# Fitting a minibinder to the DM10 domain of zebrafish EFHC2

This site mixes exposed aromatic and aliphatic side chains with acidic groups and polar backbone. A binder has to cover the greasy parts without stripping water from polar atoms that it leaves unpaired. The target is the DM10 domain of EF-hand domain-containing family member C2 (EFHC2) from Danio rerio, and the binder is a helical protein of 85 residues.

Target sequence: VSNVLRFVGKMLTDSPVDKERVFIICFYLTDDTIAVFEPPQRNSGVIGGKFLERGRVKKPGQELFKSEMSEYFTAQDLYVGAHLLLNSQPFQLVDADDFTFSYMEQHA

Starting binder: SEREEVIALLRRFGREHPEAFLRLLEEIADEDAESGPFIREPMEPTAGLSPRKQVAVFLFRARRDQIFGLLRSLARRARRYARAQ

Structure prediction before any mutation:
């Protein structure tokens, strides 16, 4: 049983080294938590590893309307094109696995 | 509700005719300046994905962003397209 939405994320950065890095962002439907892993990349010298321990992640830029919107990401907030702040670094989601696209189709 | 009926129609149309769905969106973006940003901004990061996946992302975002007038216009065009098939 799949309870995880899984996306590919890229850093929004001007650094040539960081532009090559690729991240897997997992959203756990059971408790609305996010974990982030960086796979190794032989051709770029990227070693990889755990980038963010599983936990809830706050949405960017919403402090003025705190009572009107959830402060934390939920499944509806995650899609290809969404922006996240992970370990104080901005990311954009650029792809997803087949289950995740099916989830988006079903919940559109 | 009308909203749910429109979304259901567009979901089906996007599954059956994803390339046509995307062409109709481009037509609306070209013809209506107010709709353009609501089409181009969500679609830009999806450009490398298959048409079906691009449609999925568009509809997933569109429901949240309360752009129902655009969805209604798209539904009218989709119905016309389907009758011509």
């Amino acid at each position: 049983v799949s309870n995880v939405l899984r996306f590919v994320g890229k850093m929004l950065t001007d650094s040539p080294v960081d532009k090559e890095r690729v991240f897997i962002i997992c959203f756990y439907l059971t408790d609305d938590t996010i974990a982030v892993f960086e796979p190794p990349q032989r051709n770029s010298g990227v070693i990889g590893g755990k980038f963010l321990e599983r936990g809830r992640v706050k949405k960017p830029g919403q402090e003025l309307f705190k009572s009107e919107m959830s402060e934390y990401f939920t499944a509806q907030d995650l899609y290809v094109g969404a922006h996240l702040l992970l370990n104080s670094q901005p990311f954009q989601l650029v792809d997803a696995d087949d289950f995740t696209f099916s989830y988006m189709e079903q919940h559109a | 509700s009308e909203r749910e009926e429109v979304i259901a129609l567009l979901r089906r149309f996007g599954r059956e005719h994803p390339e046509a769905f995307l062409r109709l969106l481009e037509e609306i973006a070209d013809e209506d300046a107010e709709s353009g940003p609501f089409i181009r901004e969500p679609m830009e990061p999806t450009a490398g994905l298959s048409p079906r996946k691009q449609v999925a992302v568009f509809l997933f975002r569109a429901r949240r962003d309360q752009i129902f007038g655009l969805l209604r216009s798209l539904a009218r065009r989709a119905r016309r397209y389907a009758r011509a098939q």

The structures and all effects on binding come from computation, not from experiment.

At the start, binder helix 4 supplies most of the interface. Its F60 lies against target Q76, Y79, M104 and H107, while R52, K53 and R64 form salt bridges with target E105, D98 and D77, respectively. Each variant is compared with the reference, the best design so far. Numbered residues belong to the binder unless marked as the target's.

## Helices 1, 3 and 4 at the site

Variant 1 combines R3→Y, R11→K, F68→Y and A82→L, and is expected to leave affinity about the same. On helix 1, R11 hydrogen-bonds to the backbone of target E105 and A108. Lysine bonds to the backbone of target E105 and Q106 instead and rests against target A108, apparently a fair trade between two flexible donors. The other changed positions have no lasting target contact. The starting design remains the reference.

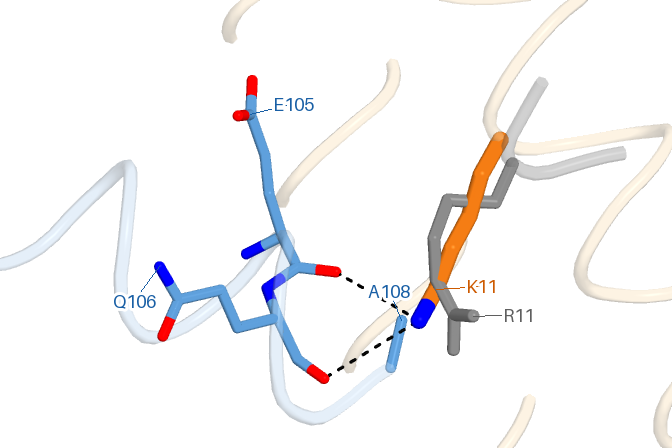
R11→K beside target E105, Q106 and A108, with the old side chain gray, the new one orange and target residues blue. The close-ups each come from a single predicted structure, whose polar contacts are dashed; the description keeps to bonds found in a majority of the models.

Variant 2, with P45→A and R61→V, is expected to reduce affinity slightly. P45 on helix 3 sits against target G81, whereas alanine only grazes target V80, G81 and Q92. Glycine leaves its backbone exposed, and a proline ring may cover that spot better than a methyl group. On helix 4, valine keeps the contact that R61 makes with target Y79.

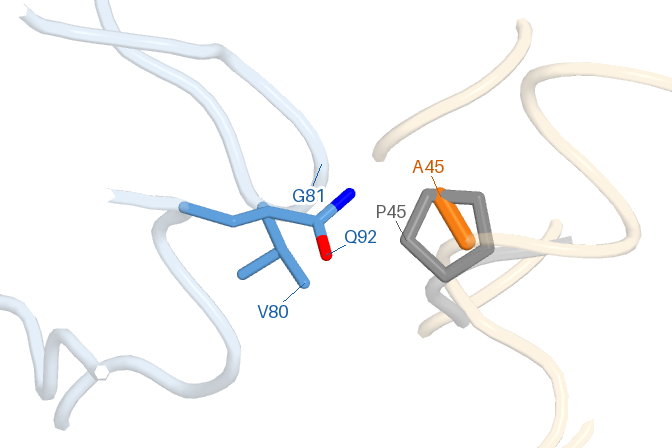
P45→A near target V80, G81 and Q92.

Variant 3 carries R11→H, R52→H, K53→L and V57→W. Together they are expected to reduce affinity greatly, and the binder cannot be placed reliably. The changes remove the charged partners of target E105 and D98 and put a bulky indole where V57 meets target V80 and M104. Lost charge pairing and crowding are both plausible causes.

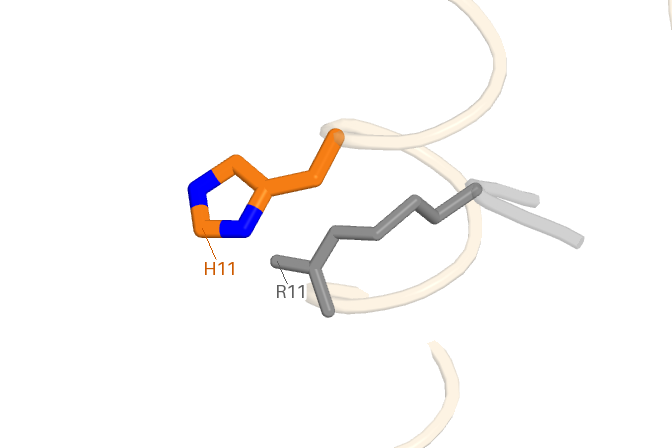
R11→H with the old binder laid onto the new pose, where no target residue is near enough to draw.

Variant 4 pairs R11→K with A20→V and is expected to enhance affinity. K11 keeps the backbone hydrogen bond to target A108 and also lies against that residue, but gives up the bond to target E105. Position 20 on helix 2 has no steady target contact, so any contribution is probably indirect. Since lysine brings no net gain in variant 1, it cannot simply take the credit. Both changes enter the new reference.

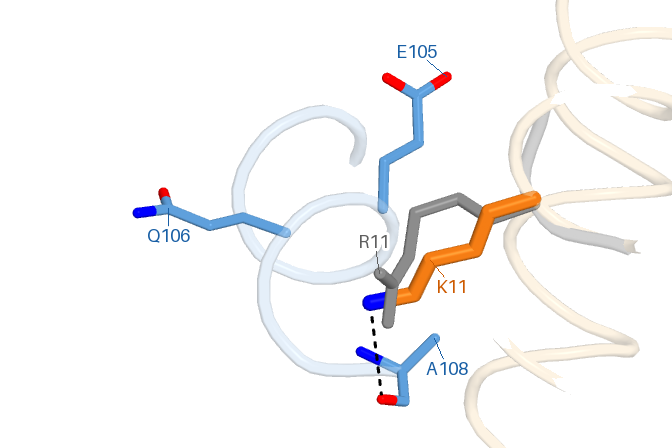
R11→K with target E105, Q106 and A108.

Variant 5 makes K11→R and V55→A, which are expected to reduce affinity sharply. No dependable binding geometry emerges. Arginine already reaches target A108 in the starting design, so suspicion falls on V55→A. Although V55 makes no steady target contact, trimming it might weaken the support for helix 4.

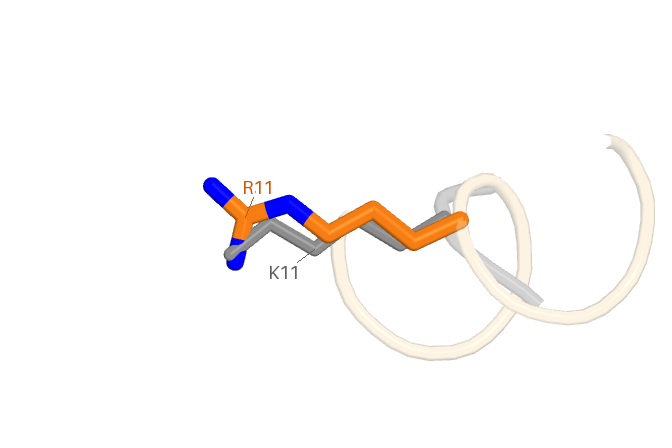
K11→R with the old binder overlaid on the new pose and no target residue within drawing range.

## Helix 4 and the surface around target Y79

In variant 6, K11→V, K53→L, R61→I and R63→H are expected to reduce affinity by a wide margin. The old side chains meet target A108 (K11 and R63), target D98 and F101 (K53), and target Y79 (R61). The new pose is too uncertain to read, but shedding so much positive charge may suit this acidic site poorly.

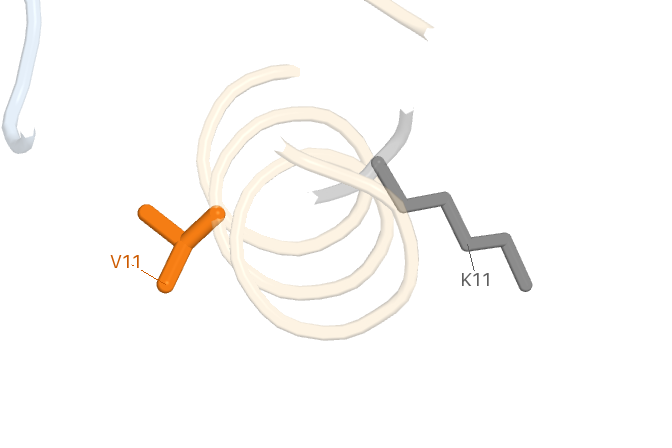
K11→V with the old binder superimposed on the new pose and no target residue close enough to show.

Variant 7 brings together L22→V and R61→V. The pair is expected to reduce affinity greatly, leaving no trustworthy pose. L22 on helix 2 has no steady target contact, and variant 2 shows that V61 can reach target Y79. The contacts do not explain this result.

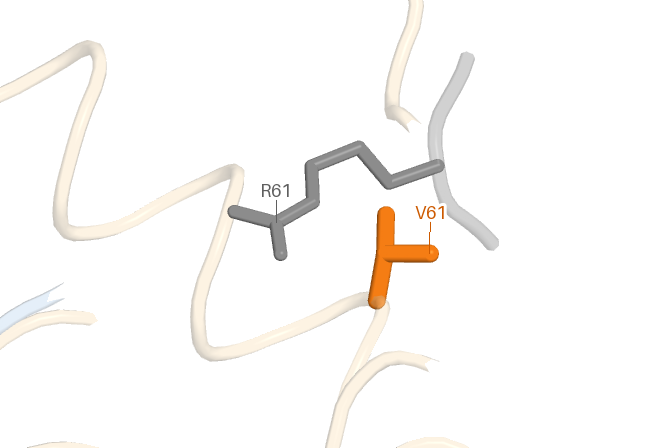
R61→V with the old binder laid onto the new pose and no target residue near enough to appear.

Variant 8 alters helix 4 with A56→V, V57→L, R63→M and R64→Y, and is expected to reduce affinity severely. In the reference, A56 and V57 fit against target E105 and M104, R63 meets target A108, and R64 brushes target Y79. Larger side chains at 56 and 57 could hold the helix away from the surface, though the model gives no reliable arrangement to check this against.

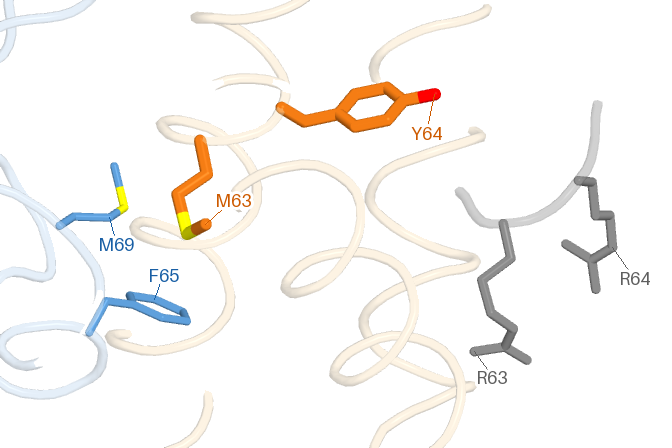
R63→M and R64→Y near target F65 and M69, with the old binder overlaid on the new pose.

Variant 9 introduces I7→M, R61→V, I67→E and R80→A, a set expected to enhance affinity. Where I7 on helix 1 only skims target A108, the longer, flexible methionine settles against it. V61 retains contact with target Y79, and R64 now lies against that residue too. Positions 67 and 80 have no steady target contact. Closer packing may explain the gain, but no single change is isolated. All four pass into the new reference.

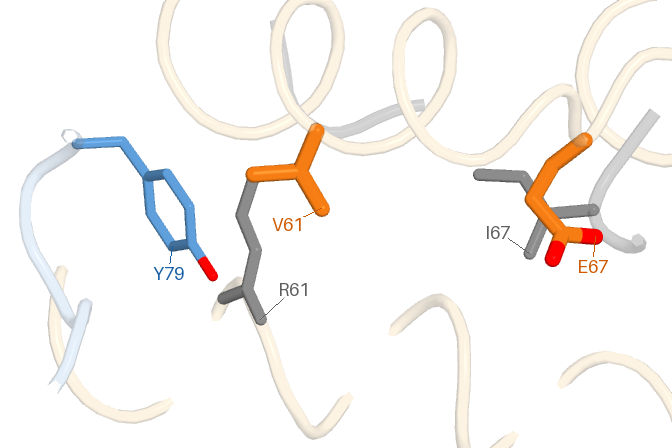
R61→V and I67→E, shown with target Y79.

## The polar rim and the patch around target M104

Variant 10 tries K11→R and R64→Q, with no appreciable change in affinity expected. R11 keeps the backbone bond to target A108 but not the one to target Q106. Neutral Q64 loses the salt bridge to target D77 and scarcely reaches target Q76 and Y79. Meanwhile R63 gains hydrogen bonds to the backbone of target Q76 and H107, which may compensate. The reference stays as it is.

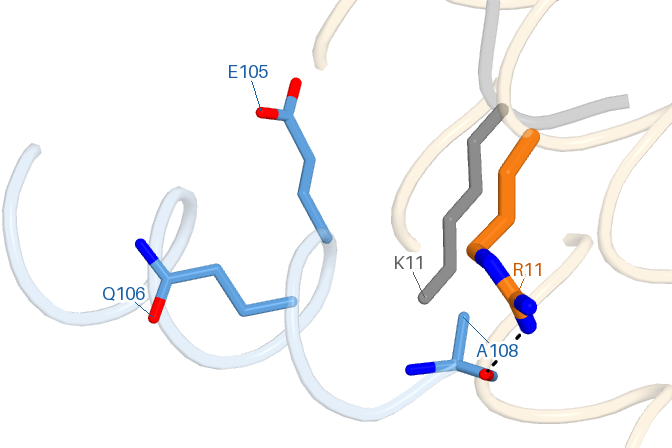
K11→R beside target E105, Q106 and A108.

With K11→R, L22→V, R64→Q and Q66→G, variant 11 is expected to match the reference in affinity, and is not carried forward. R11 again bonds to target A108. This time Q64 rests on target Q76 and hydrogen-bonds to its backbone, so an amide may stand in for the lost salt bridge. Neither V22 nor loop residue G66 steadily touches the target.

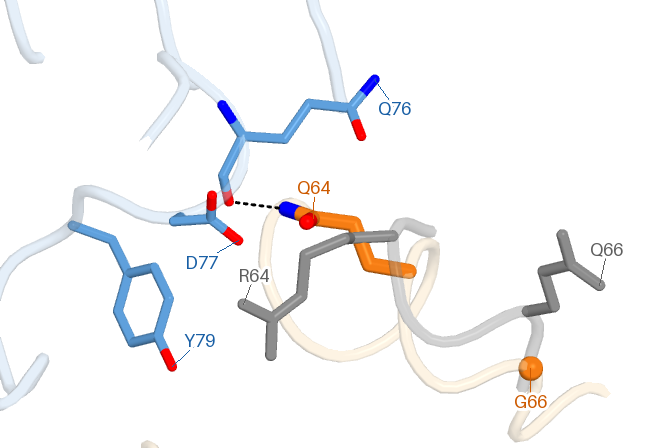
R64→Q and Q66→G with target Q76, D77 and Y79.

Variant 12 contains K11→W, K53→I, V57→I and F60→I. It is expected to reduce affinity greatly, and its placement is uncertain. The changes disturb the partners of target A108, F101 and M104 all at once. Branched isoleucine probably cannot reproduce either the reach of K53 or the broad, flat face of F60.

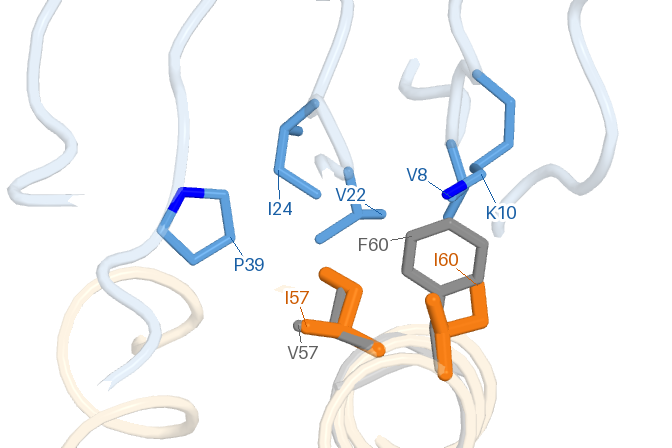
F60→I and V57→I near target V8, K10, V22, I24 and P39, with the old binder laid onto the new pose.

In variant 13, K53→R, F60→H, Q66→G and S73→R are expected to reduce affinity steeply. R53 stays on target F101 and pairs with target D98. H60 keeps target Q76 and Y79, even bonding to the backbone of the former, but loses target M104 and H107. Elsewhere, R52 and A56 let go of target E105, and K11 loses its bond to target A108. Positions 66 and 73 make no steady contact. A likely reading is that the smaller, polar ring seats helix 4 less well over the target's methionine.

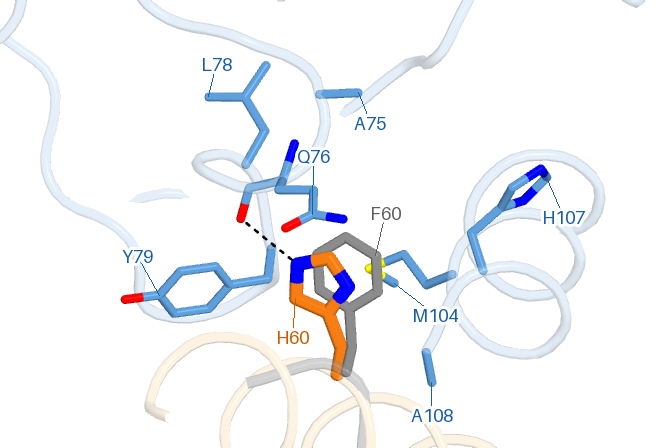
F60→H among target A75, Q76, L78, Y79, M104, H107 and A108.

Variant 14 combines K11→R, E26→R, P45→A and R64→Q, and is expected to reduce affinity greatly. R11 and Q64 bond to the backbone of target A108 and Q76, respectively, while A45 only skims the area around target G81. Comparison with variant 10 points to E26→R, P45→A or both. Losing the proline accompanies just a slight decline in variant 2, so the charge reversal on helix 2 may matter despite making no steady target contact.

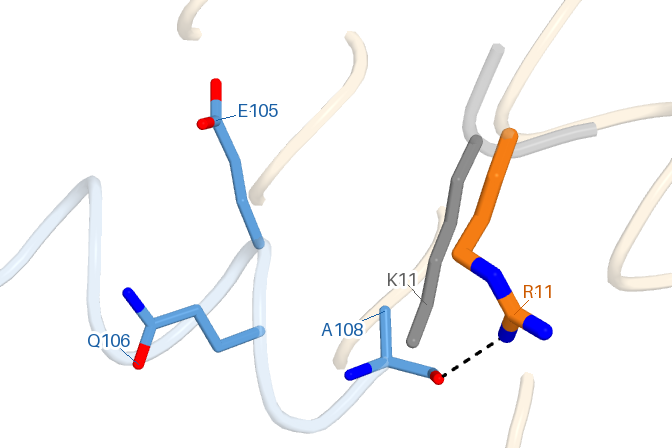
K11→R near target E105, Q106 and A108.

Variant 15 makes K11→R, R52→N, F60→V and R64→L. These are expected to reduce affinity heavily, and the modelled pose is unreliable. Asparagine and leucine cannot form the salt bridges to target E105 and D77, and valine offers far less surface than F60. The losses may well compound one another.

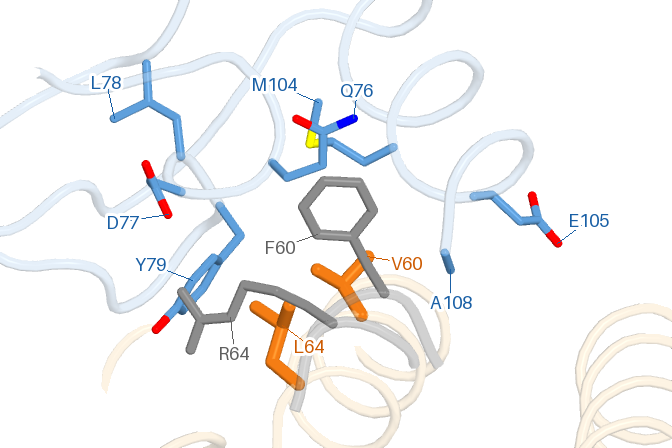
F60→V and R64→L with target Q76, D77, L78, Y79, M104, E105 and A108.

## The two ends of helix 4

Variant 16 carries K11→R, L22→V, P42→V and R64→Q, and is expected to enhance affinity slightly. Q64 trades the contacts with target D77 and Y79 for a backbone bond to target Q76. R11 bonds to target A108, while M7 loosens there. The sequence differs from variant 11 only in having P42→V instead of Q66→G, and neither position steadily touches the target, so contacts leave the small gain unexplained. This becomes the reference. It holds both changes of variant 7, a sign that their effect depends on the surrounding sequence.

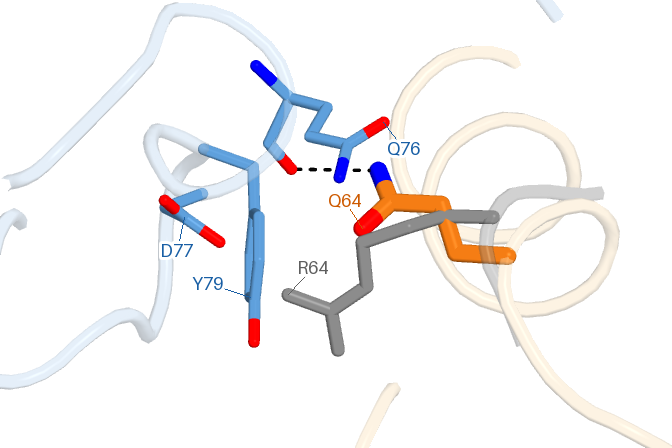
R64→Q beside target Q76, D77 and Y79.

Variant 17, with M7→G, R52→Y, K53→W and L59→Y, is expected to reduce affinity greatly. It yields no credible pose. Bulky aromatics replace the charged partners of target E105 and D98, probably a poor match for those carboxylates. M7 and L59 only brush target A108, but glycine could also destabilize helix 1.

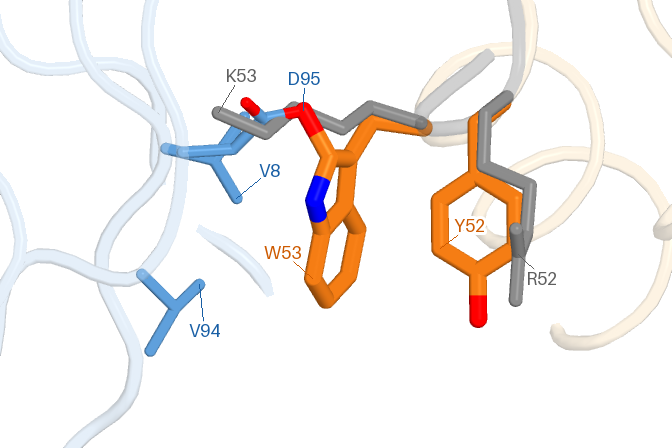
K53→W and R52→Y near target V8, V94 and D95, with the old binder overlaid on the new pose.

Variant 18 restores two starting residues through V61→R and Q64→R. Affinity is expected to stay about level. R61 lies on target Y79 as valine does. R64 keeps the contacts with target Q76 and adds packing and a hydrogen bond to target Y79. The cost of ordering long, flexible side chains may offset these additions, and the reference is unchanged.

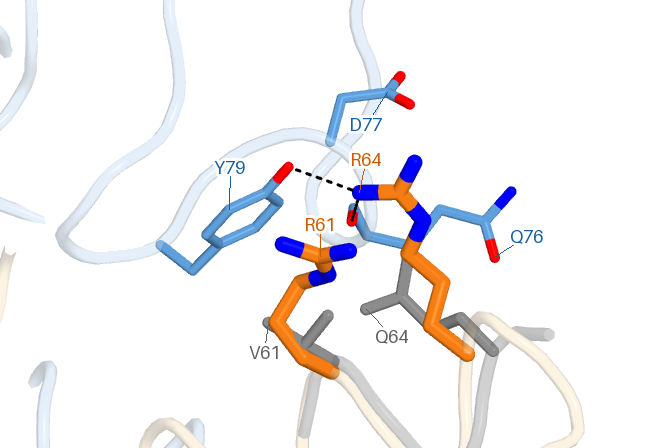
Q64→R and V61→R with target Q76, D77 and Y79.

## The whole interface

The best design overall is variant 16, which is expected to enhance affinity greatly over the start. It carries I7→M, A20→V, L22→V, P42→V, R61→V, R64→Q, I67→E and R80→A, with position 11 back at arginine.

Final binder: SEREEVMALLRRFGREHPEVFVRLLEEIADEDAESGPFIREVMEPTAGLSPRKQVAVFLFVARQDQEFGLLRSLARRARAYARAQ

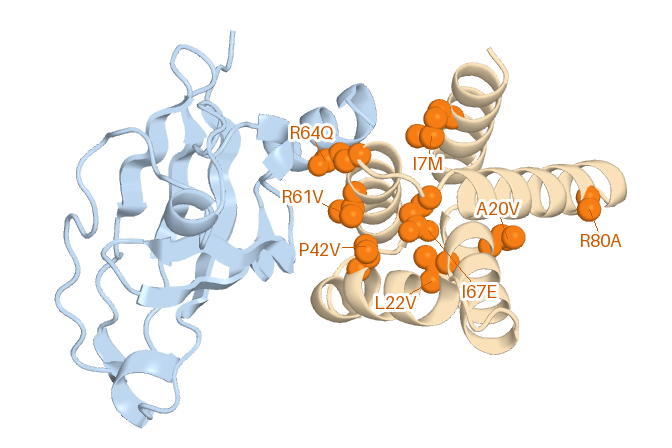
The final complex, with the target pale blue, the binder pale orange and side chains that differ from the start as orange spheres.

The predictions favor a nonpolar center, with F60 spanning target Q76, Y79, M104 and H107, and compact A56 and V57 against target E105 and M104. Beside them, P45 covers target G81, and L49, which is never varied, covers target V80 and F101. They also favor long, positive side chains at 52 and 53, facing target E105 and D98.

The rim allows more choice. Lysine or arginine at 11 can bond to the backbone of target A108, valine or arginine at 61 can lie on target Y79, and glutamine or arginine at 64 can engage target Q76.

The predictions disfavor combinations that shrink F60 or make it polar, neutralize 52 or 53, enlarge 56 or 57, or trim P45. Because every variant carries several changes, these are inferred patterns. Positions away from the target also appear to matter, so each change is best judged in the sequence that will carry it.